Nanobody variants against the AKAP13 PH domain

The nanobody covers a hydrophobic patch of β-strands and neighbouring loops, edged with charged side chains, on the PH domain of human A-kinase anchor protein 13 (AKAP13).

Target sequence: KLVRDGSVFLKNAAGRLKEVQAVLLTDILVFLQEKDQKYIFASLDQKSTVISLKKLIVREVAHEEKGLFLISMGMTDPEMVEVHASSKEERNSWIQIIQDTIN

Starting nanobody: QVQLVESGGGMVQPGGSLRLSCAASGFNFLDALMSWVRRAPGKGPEWVSTILVIEGITSYADSVKGRFTISRDNAKNTLYLQMNSLKPEDTALYYCTARARIRTPGYSGIRRYWGQGTQVTVSS

Here is the predicted structure of the unmutated complex.
């Protein structure tokens, strides 16, 4: 079930931002990008960005008011993804709704 | 530059204990996601344990739950793995690894860093 969608930015290992569409469902968060007039799963550092909400931790990025970390503490080698919103208010809104969806 | 230096490996009899250390530098330790990964002879890498450093939230592979404890000392920028009730199957080269941002102007993306490993051998 769809909870929320909207435009955000993924930060790669080199520190560059890529605009993507975030789609928050009840059990996963996915990021999509447009290619050839179709949406495909966004890639970050050669990996698809589909994140389970199970054992997901959401944190503010220190000293970057628009940034948040998504930290997957699953049963396998954990992952960490940096996401930026368009404003501090949007960042806070995303943190709140992701946290509410996890709870 | 980022450095991860493991220590504390050695030979131990089954049922024994060892404590591994990983001294970290070159990144913000408190913002890091720190892990232990091991590689046994003839096998690929196996994730062992992870800690989210600032919150102290931990996760363990099923094969080590109840026997191994991951921890850290934030004042010393050091990650630990307490290994109890060791079995021959635990014999491996143990690596410290981190996911972290470097606090360098012009570079702020998350990257993964690896130490060179410390050998643990469990045999009678």

Nothing here is measured in a laboratory: structures and outcomes alike are computed predictions. Numbering is sequential along each chain and follows no antibody scheme. All mutations are in the nanobody, and each variant is compared with the baseline, the best design so far.

1. Problem: Would the variant with Ile54 to Gln and Arg99 to Lys be preferred over the baseline? Solution: No, the baseline is predicted to bind better. In CDR3, Arg99 forms salt bridges with target Asp77 and Glu79 and a hydrogen bond to the target's Pro78 backbone. Lysine loses the Asp77 bridge, perhaps through its shorter reach. Gln54 only grazes target Arg59.

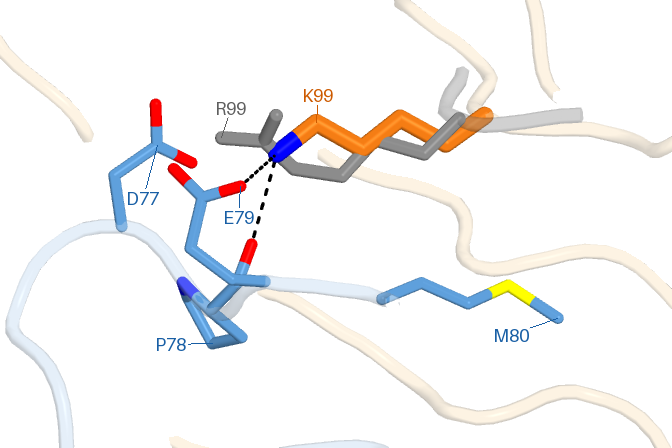
Arg99 to Lys, with the old side chain gray, the new one orange, and target Asp77, Pro78, Glu79 and Met80 blue. Dashes in these pictures mark polar contacts in a single prediction; the text goes by what most predictions agree on, which may be fewer bonds.

2. Problem: Does the variant with Ile54 to Trp and Ser59 to Leu retain less affinity than the baseline? Solution: Yes, it is predicted to retain less. In CDR2, Ser59 rests against target Met73 and hydrogen-bonds to the target's Gly74 backbone. Leucine, which has no hydroxyl, keeps neither contact, and Trp54 scarcely reaches target Arg59.

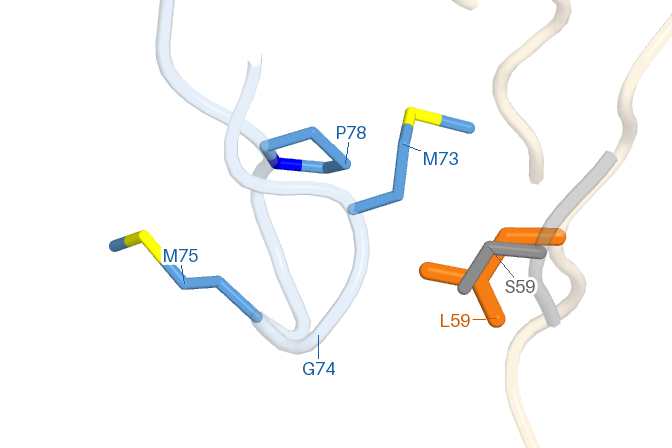
Ser59 to Leu, beside target Met73, Gly74, Met75 and Pro78.

3. Problem: Do Glu55 to Asp and Ile110 to Val improve recognition of the target? Solution: No; predicted recognition is about the same, and the baseline stays. Both side chains shorten but keep their roles. Asp55 still pairs with target Arg59, and Val110 still sits against target Phe69 and Met80.

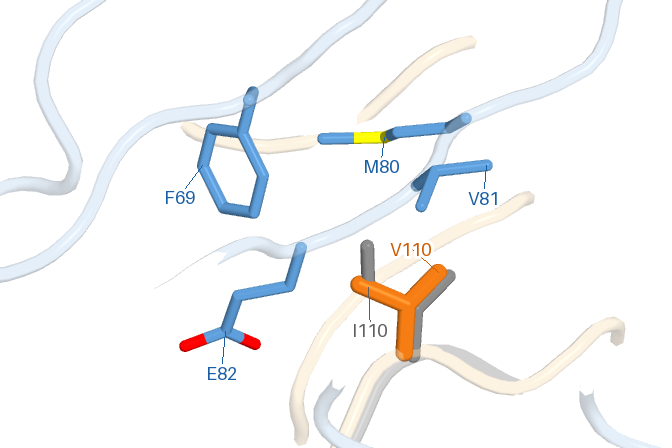
Ile110 to Val, beside target Phe69, Met80, Val81 and Glu82.

4. Problem: Are Gly109 to Phe and Arg111 to Gln favourable for binding? Solution: No, the prediction is unfavourable. Phe109 settles against target Ala13 and Gly15, which glycine only brushes, while Gln111 loses most of arginine's contact with that alanine. Nanobody Arg101 also leaves target Phe69 and Glu82, suggesting a wider disturbance of CDR3.

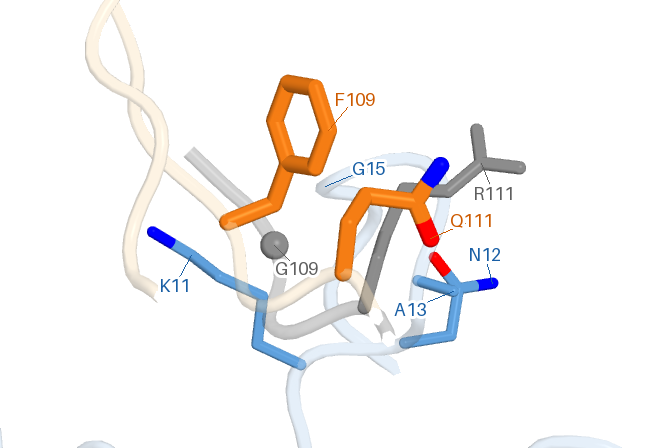
Gly109 to Phe and Arg111 to Gln, near target Lys11, Asn12, Ala13 and Gly15.

5. Problem: Do Arg99 to Pro and Arg112 to Leu enhance affinity, reduce it or leave it unchanged? Solution: They greatly reduce predicted affinity. Both arginines pair with target Asp77, and Arg99 also with target Glu79, which neither replacement can do. The variant cannot be placed reliably on the target, so its contacts are unknown.

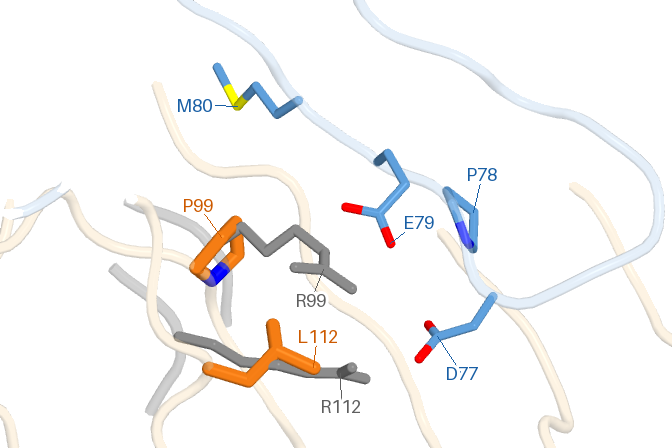
Arg99 to Pro and Arg112 to Leu, laid onto the baseline's pose beside target Asp77 to Met80.

6. Problem: Would the variant with Arg101 to Leu and Ile110 to Arg be preferred for engaging the target? Solution: No, the baseline is predicted to bind far better. Leu101 touches target Ile71 and Met80 but forfeits salt bridges to target Glu64 and Glu82. Arg110 reaches target Asp45 and the Met80 backbone, giving up isoleucine's packing on target Phe69 and Met80. The new contacts apparently do not repay these losses.

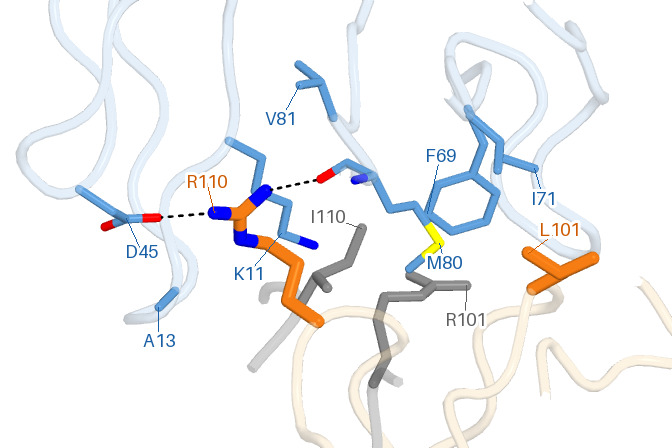
Arg101 to Leu and Ile110 to Arg, near target Asp45, Phe69, Ile71 and Met80.

7. Problem: Does the variant with Ser59 to Tyr, Arg101 to Asn and Tyr107 to Phe retain less affinity? Solution: No, it is predicted to retain about the same, and the baseline stays. Tyr59 exchanges serine's hydrogen bond for contact with target Pro78, and Phe107 meets target Ala14 and Gly15. Asn101 stays on target Phe69 without arginine's salt bridges, but nanobody Arg103 picks up target Glu82, possibly compensating.

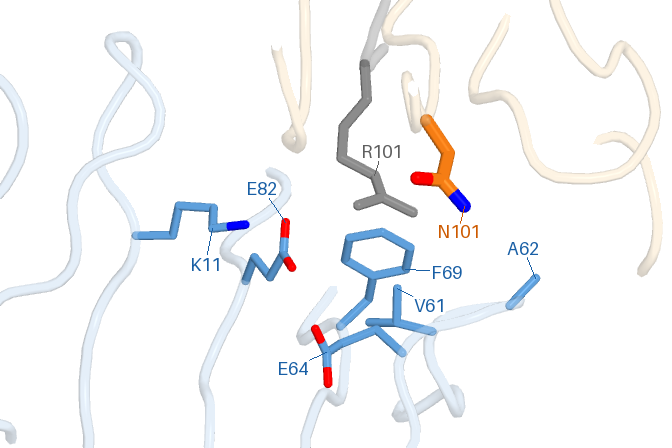
Arg101 to Asn, near target Lys11, Glu64, Phe69 and Glu82.

8. Problem: Do Ser35 to Asn, Arg99 to Tyr and Ser108 to Tyr confer improved recognition? Solution: No; modelled recognition is essentially unaffected, and none is kept. Tyr99 loses the salt bridges but preserves the hydrogen bond to target Pro78 and lies along target Glu79 and Met80. Tyr108 meets target Ala14, while Asn35 hardly touches the target. A charge at position 99 therefore seems dispensable.

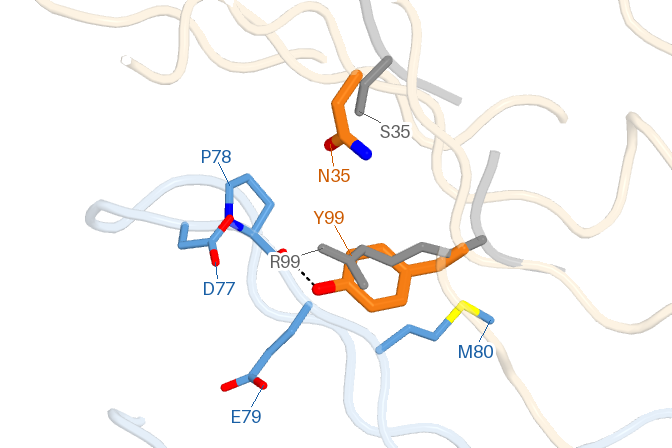
Arg99 to Tyr and Ser35 to Asn, beside target Asp77 to Met80.

9. Problem: Could you say whether Ser59 to Phe with Arg111 to Tyr is favourable for binding? Solution: It is predicted to be strongly unfavourable. The mutations remove the hydroxyl that bonds to target Gly74 and the arginine resting on target Ala13. With no trustworthy model of this complex, the cause remains uncertain.

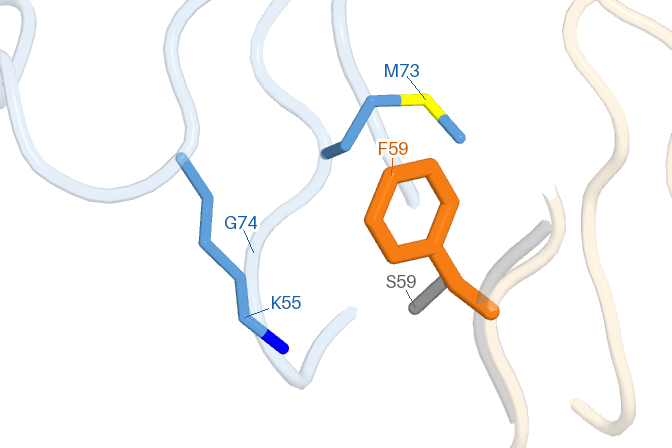
Ser59 to Phe, laid onto the baseline's pose near target Lys55, Met73 and Gly74.

10. Problem: Is Ser59 to Trp with Gly109 to Leu affinity-enhancing, affinity-reducing or neutral? Solution: Sharply affinity-reducing, as computed. Trp59 spreads over target Ile57, Ile71, Met73 and Pro78 but loses serine's hydrogen bond, and Leu109 only skims the target. Nanobody Thr50 leaves target Met73, and nanobody Glu55 loses its bridge to target Arg59. The large indole may be displacing its neighbours.

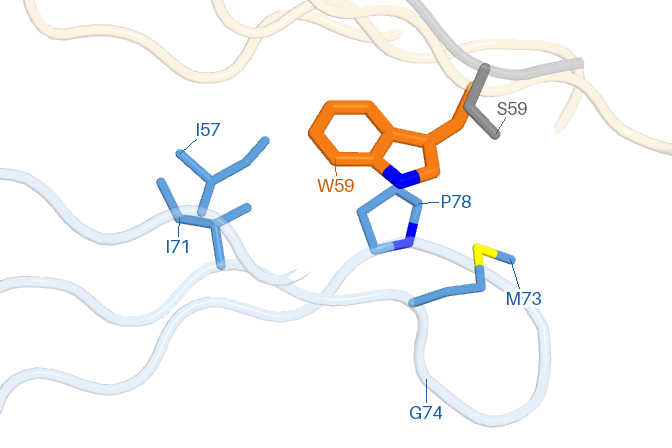
Ser59 to Trp, among target Ile57, Ile71, Met73, Gly74 and Pro78.

11. Problem: Would the variant with Ile54 to Glu, Arg99 to Pro and Arg101 to Tyr be preferred? Solution: No, the baseline is expected to bind better. Both arginines' salt bridges disappear, along with the hydrogen bond to target Pro78, which proline cannot donate. Tyr101 lies against target Val61 and Phe69, while Glu54 forms no salt bridge with nearby target Arg59.

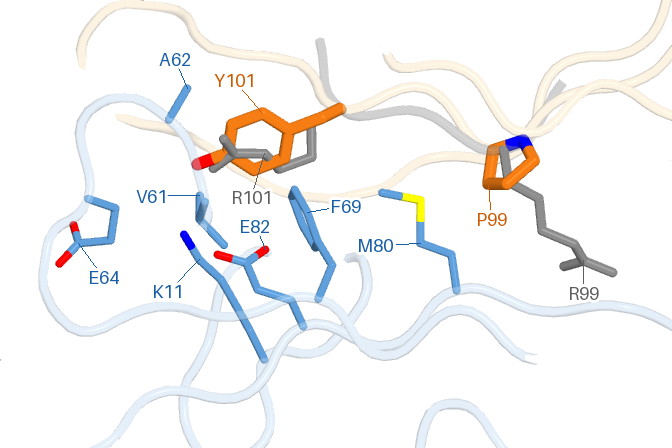
Arg101 to Tyr and Arg99 to Pro, near target Val61, Glu64, Phe69, Met80 and Glu82.

12. Problem: Does the variant with Ile57 to Leu and Arg112 to Asn retain less affinity? Solution: Yes, its predicted affinity is lower. Nanobody Leu57 keeps the contact with the target's own Ile57, but the short, neutral Asn112 lets go of target Asp77. Nanobody Arg101 also loses both salt bridges, so weaker charge pairing is a plausible cause.

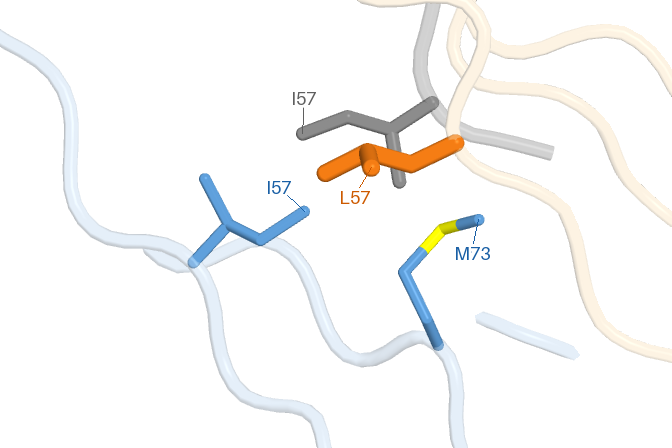
Nanobody Ile57 to Leu, beside target Ile57 and Met73.

13. Problem: Do Asp31 to Gln and Ile110 to Asp improve recognition? Solution: No, predicted recognition worsens greatly. Asp110 loses isoleucine's contact with target Phe69 and brings a negative charge close to target Glu82, probably a poor fit on both counts. Gln31 gains a backbone hydrogen bond to target Arg59, but nanobody Arg99 loses its bond to target Pro78.

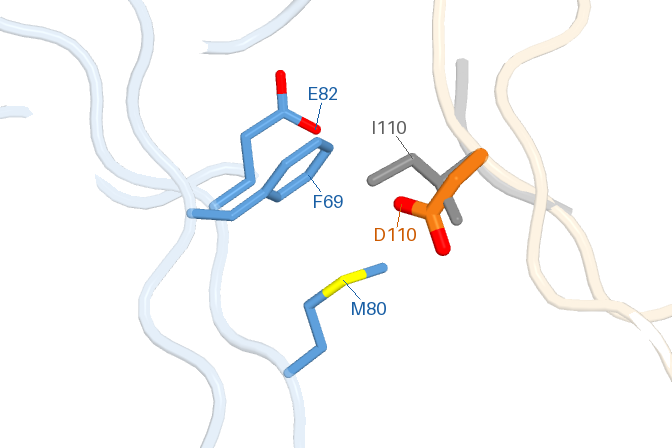
Ile110 to Asp near target Phe69, Met80 and Glu82, with the old binder laid onto the new pose.

14. Problem: Are Leu52 to Met and Ile110 to Tyr favourable for binding? Solution: No, they are predicted to be highly unfavourable. Both alter hydrophobic contacts: Leu52 covers target Ile57 and Ile71, and Ile110 covers target Phe69 and Met80. Tyrosine may be too bulky here, but the modelled complex is too uncertain to show this.

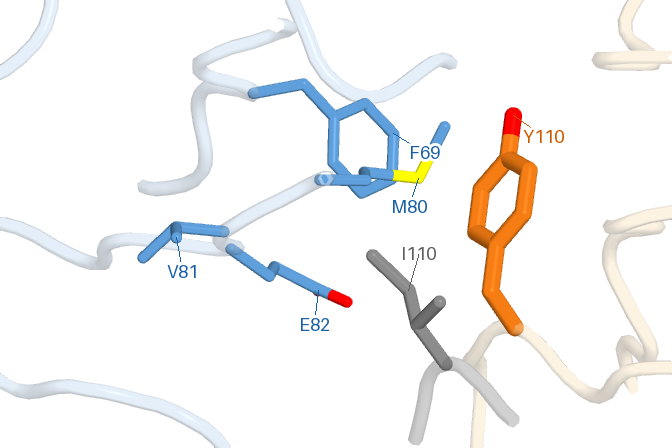
Ile110 to Tyr, beside target Phe69, Met80, Val81 and Glu82.

15. Problem: How should Asp31 to Ile, Thr58 to Ser and Arg99 to Gly be categorised for affinity? Solution: Together, as strongly affinity-reducing in the prediction. Asp31 and Thr58 make only glancing contacts, whereas glycine removes the whole side chain that engages target Asp77, Pro78 and Glu79. That loss may matter most, though no dependable structure emerges to confirm it.

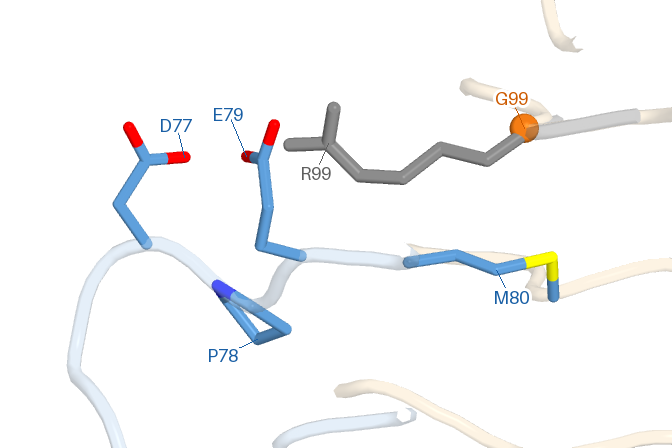
Arg99 to Gly, beside target Asp77 to Met80.

16. Problem: Would the variant with Asp31 to Glu and Ile110 to Val be preferred over the baseline? Solution: Yes, it is predicted to bind better and becomes the baseline. In CDR1, Asp31 only brushes target Met80, but the longer Glu31 reaches target Phe69 and makes a backbone hydrogen bond to target Arg59. Val110 preserves the packing on target Phe69 and Met80. Valine's presence in neutral variant 3 points towards Glu31, although neither mutation is tested alone.

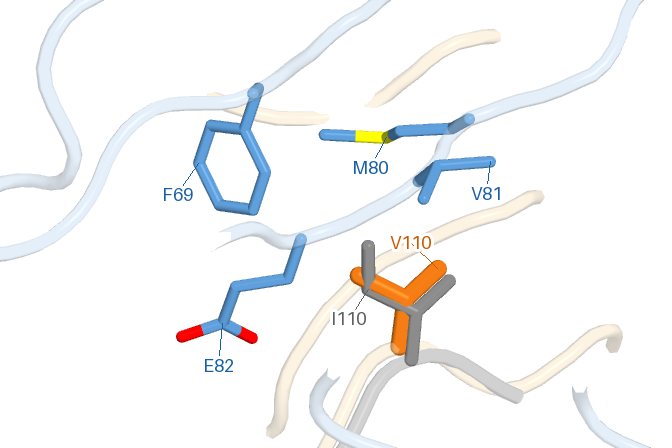
Ile110 to Val, with target Phe69, Met80, Val81 and Glu82.

17. Problem: Does the variant with Arg99 to Gln and Arg103 to Tyr retain less affinity than this baseline? Solution: No, it is predicted to hold more, and both mutations carry forward. Gln99 gives up the salt bridge to target Glu79 but hydrogen-bonds to the target backbone at Met80 as well as Pro78. An amide, able to donate and accept, may suit this exposed backbone. Tyr103 grazes target Ala62 where arginine has no lasting contact, and its share of the gain is unknown.

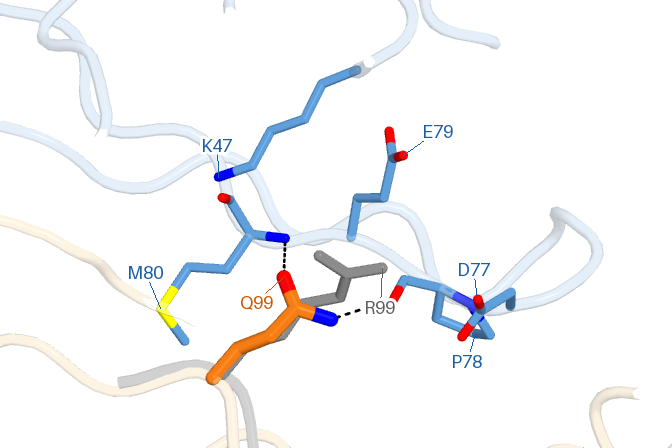
Arg99 to Gln, near target Lys47 and Asp77 to Met80.

18. Problem: Do Glu55 to Asp, Ile102 to Pro and Gly106 to Tyr confer improved recognition? Solution: Yes, predicted recognition improves, and all three join the baseline. Asp55 keeps the bridge to target Arg59, while positions 102 and 106 have no stable target contact before or after, so direct contacts do not explain the gain. Adding proline and replacing glycine may stiffen CDR3. In that loop, Tyr107 gains a backbone hydrogen bond to target Lys11, and Arg101 trades target Glu82 for the target's Ala62 backbone.

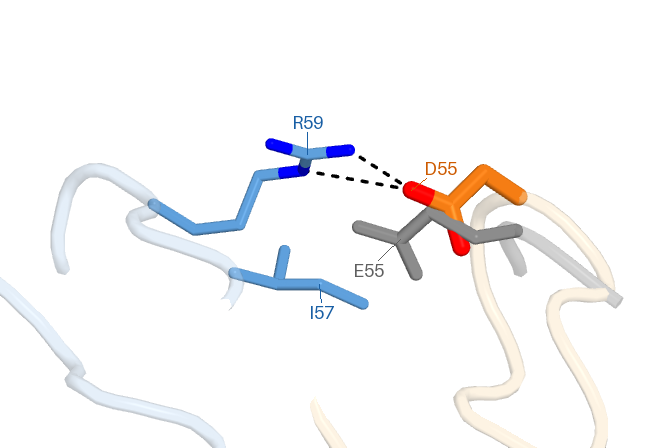
Glu55 to Asp, beside target Ile57 and Arg59.

19. Problem: Is Asp55 to His with Gln99 to Trp a favourable change for binding? Solution: No, it is predicted to be unfavourable, and the baseline stays. His55 touches target Arg59 without the salt bridge. Trp99 lies against target Lys47, Glu79 and Met80 and keeps the hydrogen bond to target Pro78, but loses the one to Met80. Extra packing seems not to replace these polar contacts.

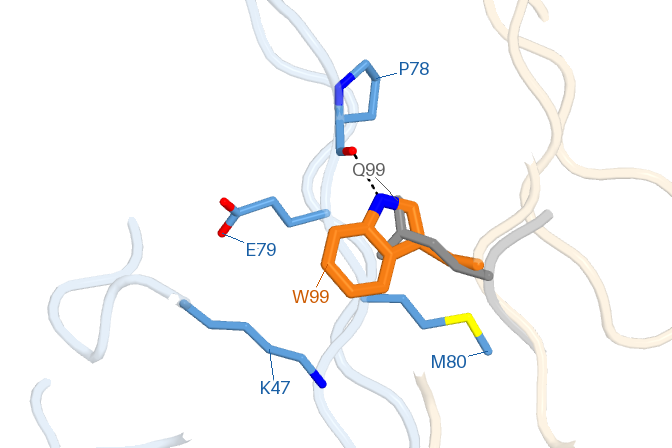
Gln99 to Trp, near target Lys47, Pro78, Glu79 and Met80.

The best design overall is variant 18, which has a confidently modelled interface and is predicted to bind far better than the start. It carries Asp31 to Glu, Glu55 to Asp, Arg99 to Gln, Ile102 to Pro, Arg103 to Tyr, Gly106 to Tyr and Ile110 to Val.

Final nanobody: QVQLVESGGGMVQPGGSLRLSCAASGFNFLEALMSWVRRAPGKGPEWVSTILVIDGITSYADSVKGRFTISRDNAKNTLYLQMNSLKPEDTALYYCTAQARPYTPYYSGVRRYWGQGTQVTVSS

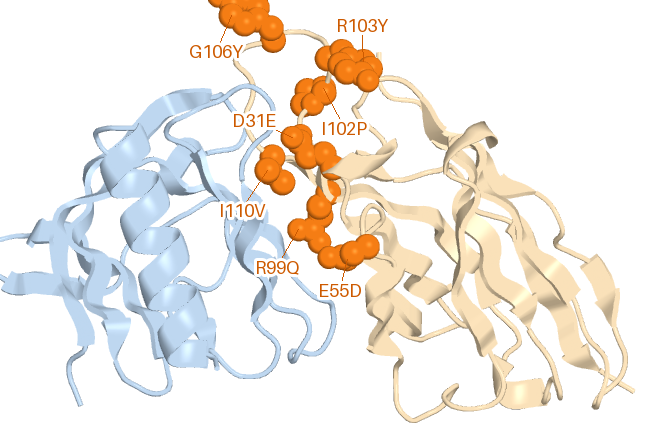
The final complex, with the target pale blue, the nanobody pale orange and side chains that differ from the start as orange spheres.

What does this target want from a binder? The predictions favour modest aliphatic side chains over its hydrophobic centre: nanobody Leu33, Leu52, Ile57 and Val110 together cover target Ile57, Phe69, Ile71, Met73, Pro78 and Met80. Nanobody Trp47 and Thr50 extend this packing along the loop around target Pro78.

Around that centre, they favour complementary charges: an acid at nanobody position 55 for target Arg59, Arg101 for target Glu64, and Arg112 for target Asp77. They also favour hydrogen bonds to the target's backbone, supplied by nanobody Glu31, Ser59, Gln99 and Gly109, and possibly a less flexible CDR3.

Because the mutations come in groups, the cautions are inferences. The predictions argue against charged or aromatic residues at nanobody position 110, proline or glycine at 99, bulk at 109, and removing Arg111 or Arg112. Large side chains at 59 are risky too, with only the tyrosine variant holding level. Added contact does not appear to help when it costs existing hydrogen bonds and salt bridges.